Side-chain changes in a minibinder for a bacterial DNA-binding transcriptional regulator

The target, a bacterial DNA-binding transcriptional regulator: MKTRPDPRQKDPQADLECLARAFAGLTEPEQVTAFLRDLCTPAELEALADRWKVVPLLQQGVPYREIHELTGVSVTTTGRVARSLEHGHRGYAAAIAVTTATPESE

The starting binder, 89 residues long: SENKSILTIRFTFKGKSFEVTLDEKEKTLTINSKNGELELEAEKTTVTVTVAGETAVYPRKENPAEDMMYALLDFLQEKGVKKIDIEVQ

The site on the target is mostly helical, taking in Glu44, Ala47, Leu48 and Arg51, then Tyr64, Arg65, His68 and Glu69, and a stretch from Val75 to Glu86. Loops contribute Gly61 to Pro63, Val73 and Ser74. Every complex described here is a computed model, so structures and binding outcomes are predictions, not measurements. Each mutant is made from the current lead, initially the starting binder, and compared with it.

1. Binder Glu24, in a loop, hydrogen-bonds to target Thr76. How does a mutant with glutamine in place of Glu24 stack up against the current lead? Prediction: Roughly level, so Glu24 stays. Glutamine finds no lasting contact, and the binder shifts, trading some contacts for others that may offset the lost bond.

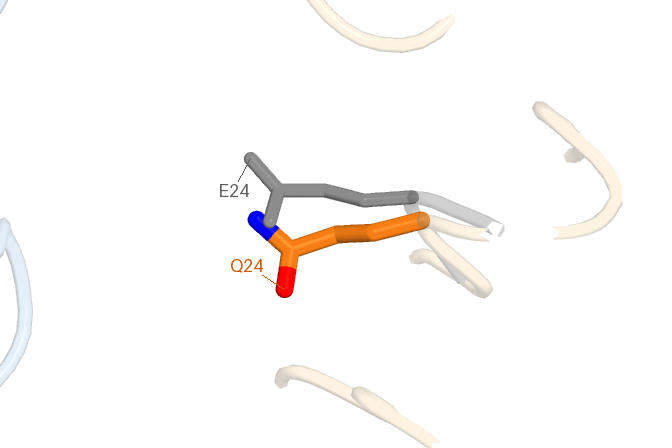
Glutamine in place of Glu24, with the old binder overlaid on the new pose; close-ups show old side chains in gray, new ones in orange and target residues in blue, though none is near enough here. Each close-up shows one of several predicted models, with close polar atoms joined by dashes; the description keeps to bonds found in a majority of the models.

2. Binder Lys4 sits near the like charge of target Arg80, while Glu26 and Ser33, also in loops, have no regular target partner. Do aspartate in place of Lys4, threonine in place of Glu26 and aspartate in place of Ser33 improve binding, or are they a liability? Prediction: They improve it, and all three enter the current lead. Asp4 rests against Arg80 and forms a salt bridge with it. Turning repulsion into attraction is a plausible cause, although that change is not isolated.

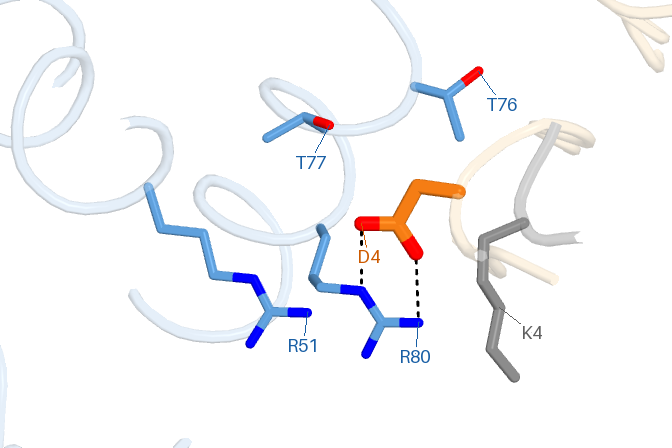
Aspartate in place of Lys4, with target Arg51, Thr76, Thr77 and Arg80.

3. Ser5, on the binder's first strand, grazes target Thr76. Might a mutant with aspartate in place of Ser5 bind more poorly? Prediction: No; binding should be similar, and Ser5 stays. Aspartate also only grazes Thr76, and its charge gains no partner.

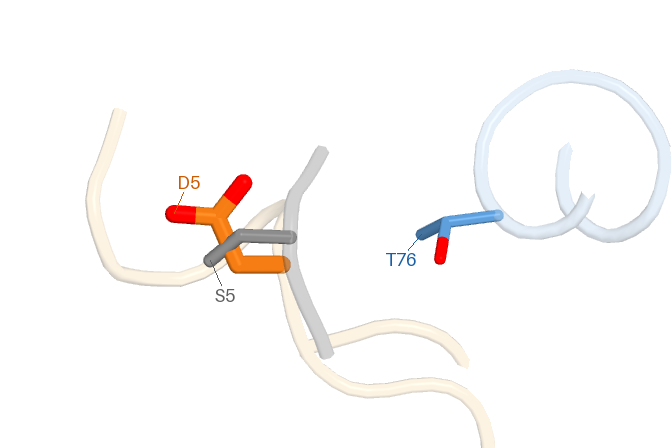
Aspartate in place of Ser5, with target Thr76.

4. Glu2, in the binder's opening loop, has no settled contact with the target. Does phenylalanine in place of Glu2 strengthen or weaken the complex? Prediction: It strengthens it, and this mutant becomes the current lead. The ring lies against target Glu44, Ala47 and Leu48, and the backbone of binder Ser1 hydrogen-bonds to target Arg51. A nonpolar ring probably suits this partly hydrophobic patch better than an acid, which Glu44 would repel.

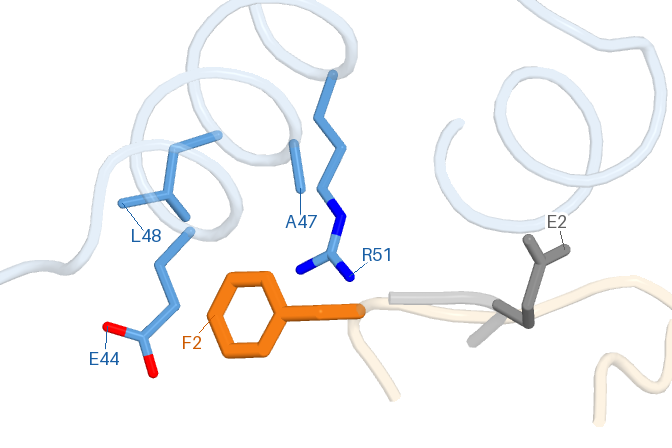
Phenylalanine in place of Glu2, with the old binder overlaid on the new pose, beside target Glu44, Ala47, Leu48 and Arg51.

5. Binder Thr26 lies in a loop without engaging the target. How does glutamate in place of Thr26, restoring the starting residue, compare with the current lead? Prediction: About level, so Thr26 stays. Glutamate does not engage the target either, which suggests that the second mutant owes its gain to Asp4, Asp33 or both.

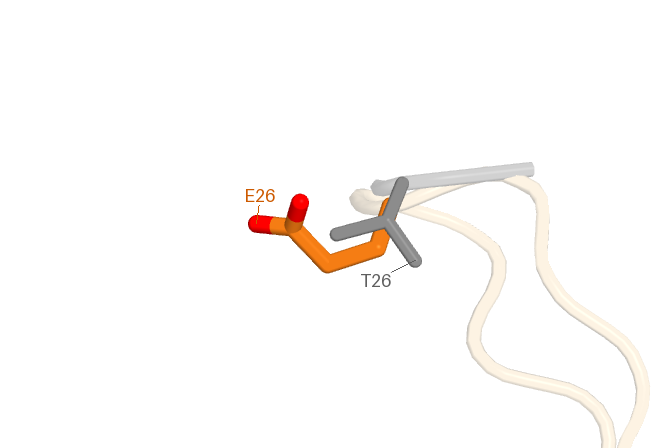
Glutamate in place of Thr26, with no target residue near enough to draw.

6. Binder loop residue Glu62 touches target His68, and helix residue Leu73 touches target Tyr64. Ile86, on the binder's seventh strand, meets target Gly79, Ala82 and Arg83. Do glutamine in place of Glu62, glycine in place of Leu73 and leucine in place of Ile86 help binding or harm it? Prediction: They harm it greatly and are dropped. The modelled pose is too uncertain for contacts to be read. Glycine may loosen the helix and uncover Tyr64, but no single change can be blamed.

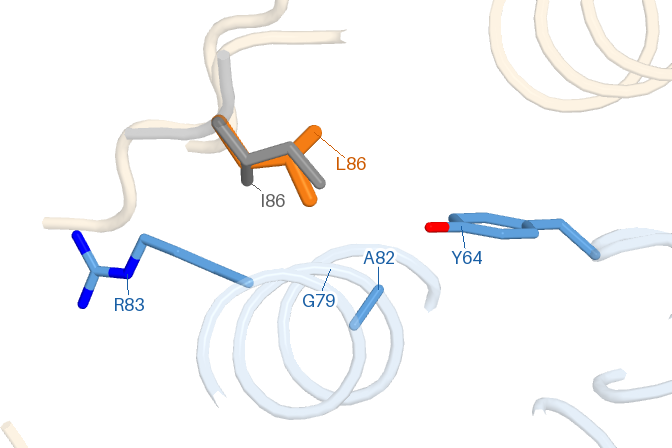
Leucine in place of Ile86, with target Tyr64, Gly79, Ala82 and Arg83.

7. Leu22, on the binder's second strand, brushes target Val75; in the binder's loops, Glu62 rests on target His68 and Lys82 skims target Glu86. Might glycine in place of Leu22, aspartate in place of Glu62 and leucine in place of Lys82 give poorer binding? Prediction: Yes, far poorer, and the current lead stands. None of the new residues holds a target contact. The interface losses look small for such a drop, so glycine may be destabilizing the binder's sheet.

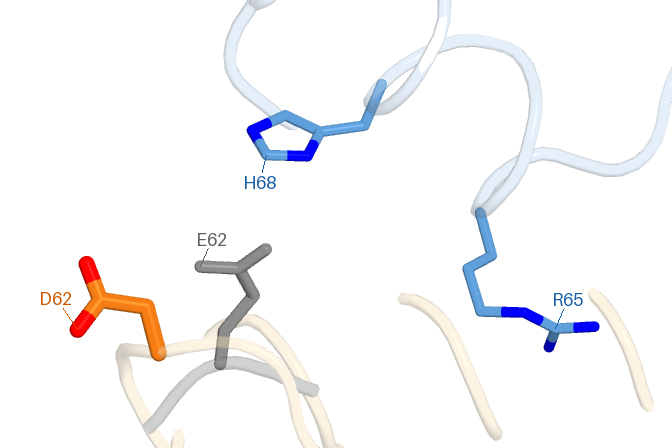
Aspartate in place of Glu62, with target Arg65 and His68.

8. Binder Glu24 still hydrogen-bonds to target Thr76. Does serine in place of Glu24 strengthen or weaken the complex? Prediction: It weakens it sharply and is not kept. Serine scarcely reaches Thr76, and binder Ser1 loses its bond to target Arg51. Since glutamine gives up the Thr76 bond without cost in the starting binder, side-chain length or the surrounding design may matter too.

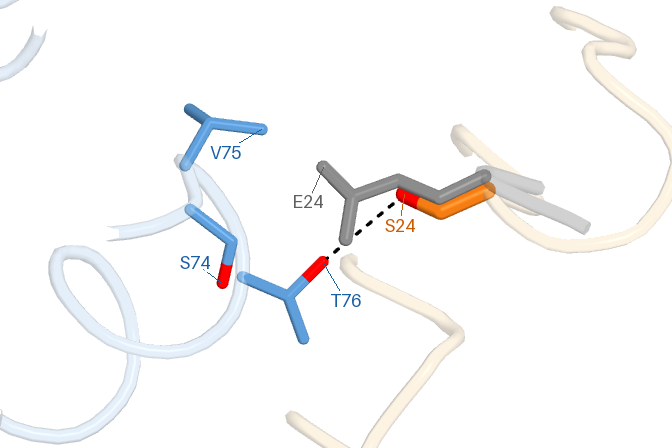
Serine in place of Glu24, with target Ser74, Val75 and Thr76.

9. Binder Glu62 leans on target His68. How does aspartate in place of Glu62, on its own, stack up against the current lead? Prediction: Roughly level, so Glu62 stays. The shorter acid loses touch with His68, a contact that appears dispensable. This points to the changes at positions 22 and 82 for the seventh mutant's decline.

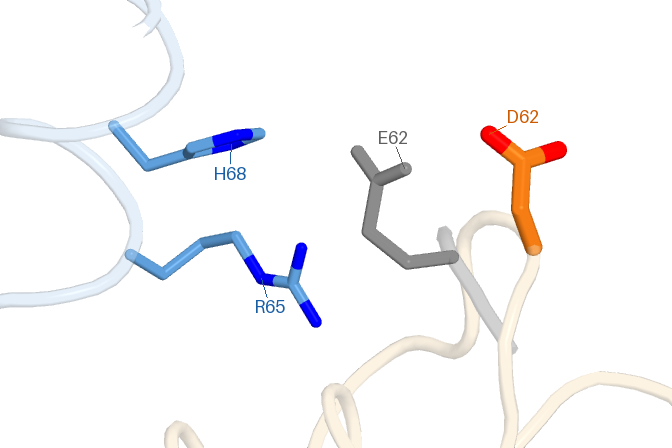
Aspartate in place of Glu62, with target Arg65 and His68.

10. Binder Phe2 covers target Glu44, Ala47 and Leu48. Asp74, in the binder's helix, touches target Pro63 and hydrogen-bonds to the backbone of Tyr64 and Arg65, while binder Ile86 meets target Gly79, Ala82 and Arg83. Are valine in place of Phe2, glycine in place of Asp74 and leucine in place of Ile86 an improvement or a liability? Prediction: Neither, and none is kept. Val2 only grazes target Arg51, Gly74 has no stable contact, and Leu86 retains just a backbone bond to Arg83. The contacts do not explain why these losses are tolerated.

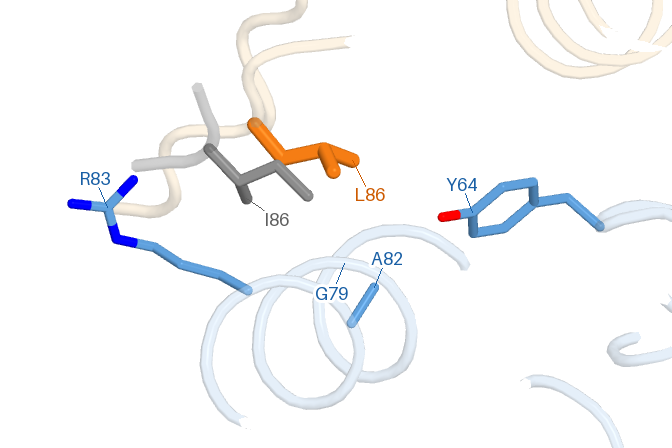
Leucine in place of Ile86, with target Tyr64, Gly79, Ala82 and Arg83.

11. Binder Phe2 sits on the target's Leu48 patch; on the binder's strands, Leu7 touches target Val75 and Thr76, and Glu87 has no regular partner. Might tyrosine in place of Phe2, alanine in place of Leu7 and glutamine in place of Glu87 give poorer binding? Prediction: Yes, much poorer, so all are dropped. Tyr2 leaves the patch, Ala7 reaches only Thr76, and Gln87 brushes target Arg83, while binder Ile86 loses packing there and at Ala82. Reduced nonpolar contact in several places is a likely cause.

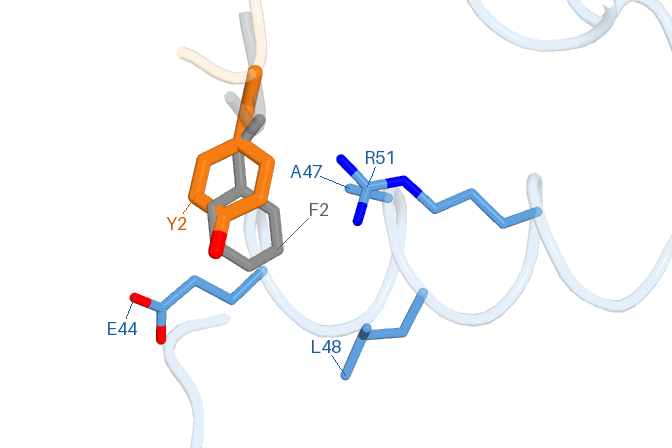
Tyrosine in place of Phe2, with target Glu44, Ala47, Leu48 and Arg51.

12. Binder Phe2 occupies that same patch, Ser5 skims target Thr76, and binder Glu87 remains unpaired. Do histidine in place of Phe2, histidine in place of Ser5 and tryptophan in place of Glu87 strengthen or weaken the complex? Prediction: They weaken it, and the current lead stands. His2 merely grazes target Arg51, His5 still skims Thr76, and Trp87 lies against target Arg83. That added contact may not make up for the vacated patch and binder Ile86 parting from target Ala82.

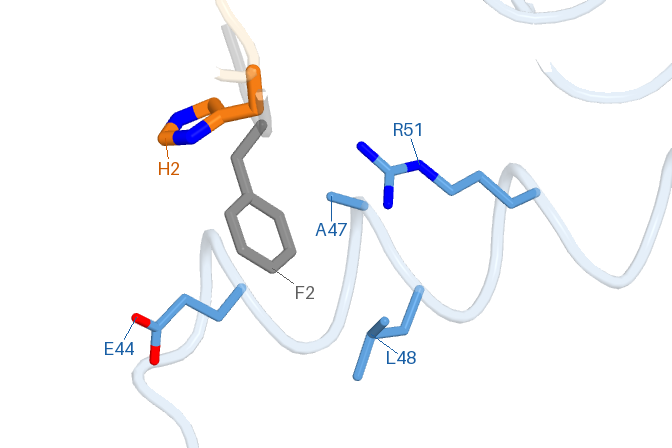
Histidine in place of Phe2, with target Glu44, Ala47, Leu48 and Arg51.

13. Gln77, in the binder's helix, hydrogen-bonds to the backbone of target Gly61. How does tyrosine in place of Gln77 compare with the current lead? Prediction: About even, so Gln77 stays. The ring settles on target Pro63, and target Arg65 switches its salt bridge from binder Asp67 to Asp74. Gains and losses seem to cancel.

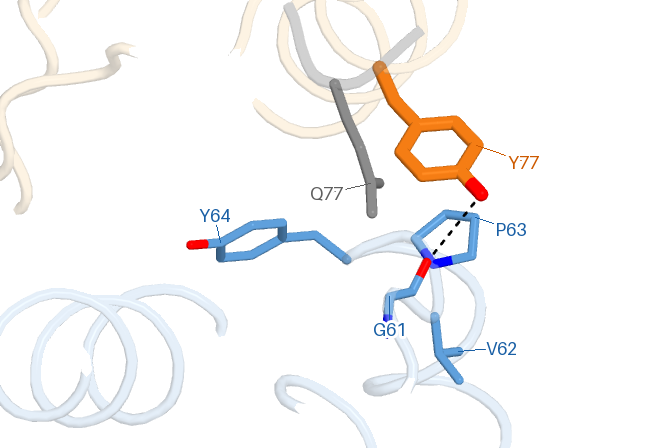
Tyrosine in place of Gln77, with target Gly61, Val62, Pro63 and Tyr64.

14. Tyr70, in the binder's helix, nestles among target Tyr64, Arg65, His68 and Val75 and hydrogen-bonds to the Val75 backbone. Does glycine in place of Tyr70 improve binding, or is it a liability? Prediction: It is a severe liability and is not kept. Only a faint contact with Arg65 remains. Removing the ring probably leaves a gap in the middle of the interface, and glycine also tends to destabilize helices.

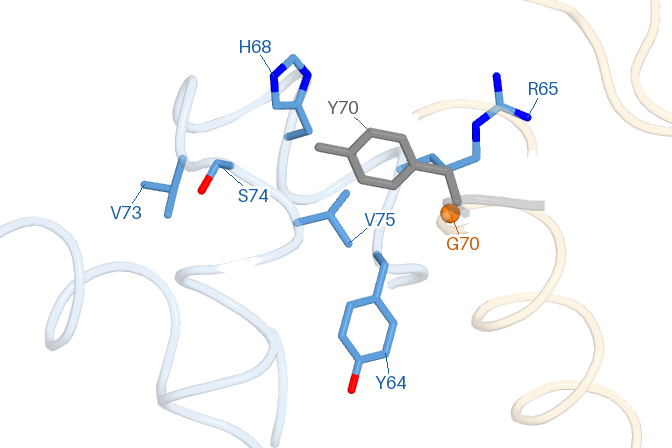
Glycine in place of Tyr70, with target Tyr64, Arg65, His68 and Val75.

15. Binder loop residue Lys61 lies against target Arg65 and forms a salt bridge with target Glu69. Might glutamate in place of Lys61 give poorer binding? Prediction: No; it should be similar, and Lys61 stays. Glutamate still touches Arg65 but faces a like charge in Glu69. The positive arginine nearby may soften that repulsion.

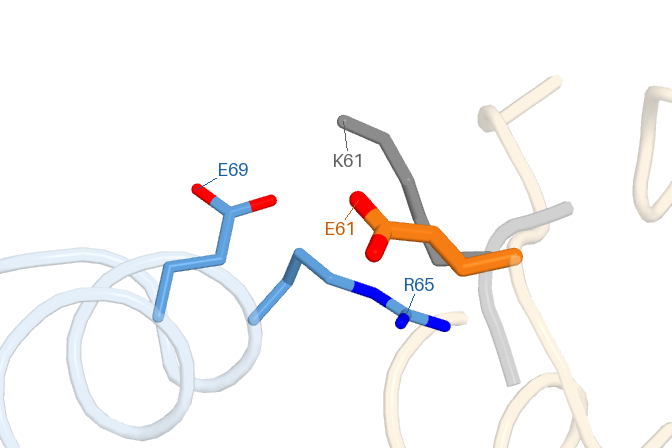
Glutamate in place of Lys61, with target Arg65 and Glu69.

16. Glu87, on the binder's seventh strand, has no lasting target contact. Does aspartate in place of Glu87 strengthen or weaken the complex? Prediction: It does neither, so Glu87 stays. Asp87 forms a salt bridge with target Arg83, but binder Ile86 loses its backbone bond to that arginine, apparently an even trade.

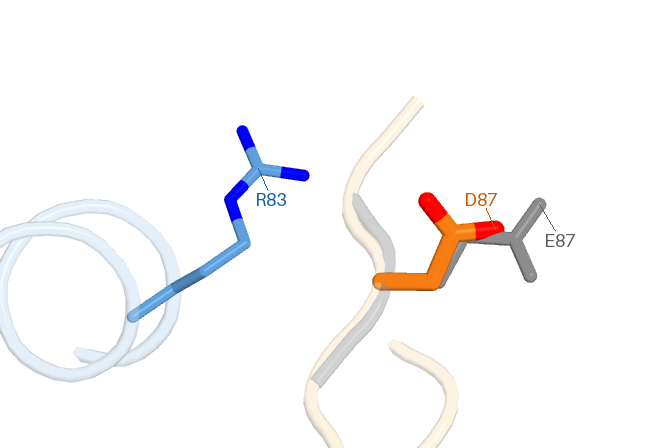
Aspartate in place of Glu87, with target Arg83.

17. Binder Ile86 rests on target Gly79, Ala82 and Arg83, with a backbone hydrogen bond to Arg83. How does phenylalanine in place of Ile86 stack up against the current lead? Prediction: Ahead of it, and the change is carried forward. Phe86 keeps those contacts and also reaches target Tyr64, while binder Met69 and Asp74 gain packing against target Val75 and Tyr64, respectively. The larger ring probably fills space that isoleucine and leucine leave open.

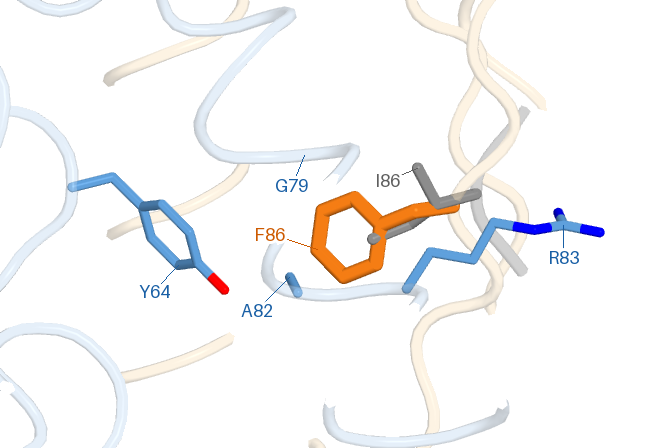
Phenylalanine in place of Ile86, with target Tyr64, Gly79, Ala82 and Arg83.

18. In the binder's loops, Ser1 grazes target Arg51 and Arg80, Glu24 hydrogen-bonds to target Thr76, and Glu62 now only brushes target Arg65 and His68. Do glutamine in place of Ser1, tyrosine in place of Glu24 and tryptophan in place of Glu62 help binding or harm it? Prediction: They harm it greatly and are dropped. Gln1 holds no contact, Tyr24 lies on target Ser74, and Trp62 covers target Arg65, His68 and Glu69. Binder Met69, Asp74 and Val88 each lose a contact, so the bulky newcomers may be disturbing the overall fit.

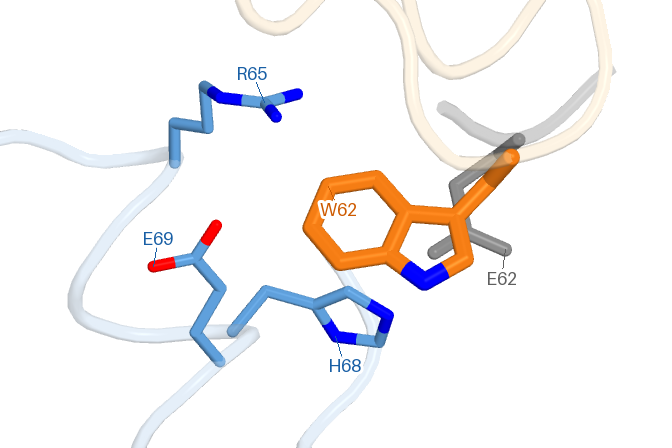
Tryptophan in place of Glu62, with target Arg65, His68 and Glu69.

The best design overall is the seventeenth mutant, predicted to bind far better than the starting binder. It carries Phe2, Asp4, Thr26, Asp33 and Phe86.

Its sequence: SFNDSILTIRFTFKGKSFEVTLDEKTKTLTINDKNGELELEAEKTTVTVTVAGETAVYPRKENPAEDMMYALLDFLQEKGVKKIDFEVQ

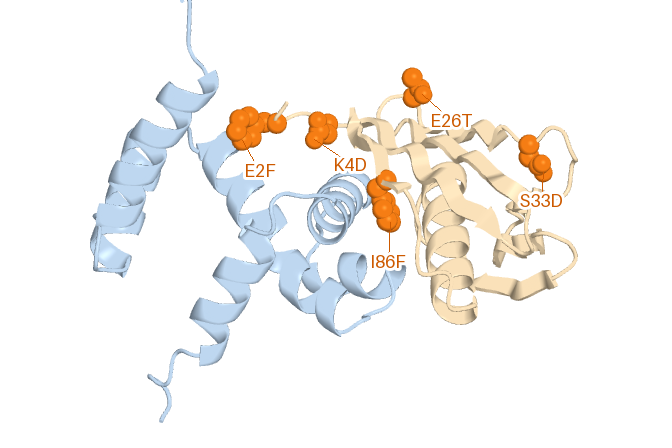
The whole final complex, with the target pale blue, the binder pale orange and side chains that differ from the start as orange spheres.

What does this target want from a binder? The predictions favor aromatic rings at three binder positions: tyrosine at 70, among target Tyr64, Arg65, His68 and Val75; phenylalanine at 86, spanning target Tyr64, Gly79, Ala82 and Arg83; and phenylalanine at 2, on target Glu44, Ala47 and Leu48. A single change supports each, though one combined mutant gives up Phe2 at no apparent cost. They also favor keeping glutamate at 24, beside target Thr76. An acid at 4, facing target Arg80, and leucine at 7, against target Val75, look useful on the evidence of combined changes only.

The predictions weigh against glycine at 70 and serine at 24 and, less certainly, against glycine at 22 or 73, more polar rings at 2, and bulky rings at 24 and 62 together. Single changes at binder positions 5, 26, 61, 62, 77 and 87 leave predicted binding about level, even when they make or break a salt bridge.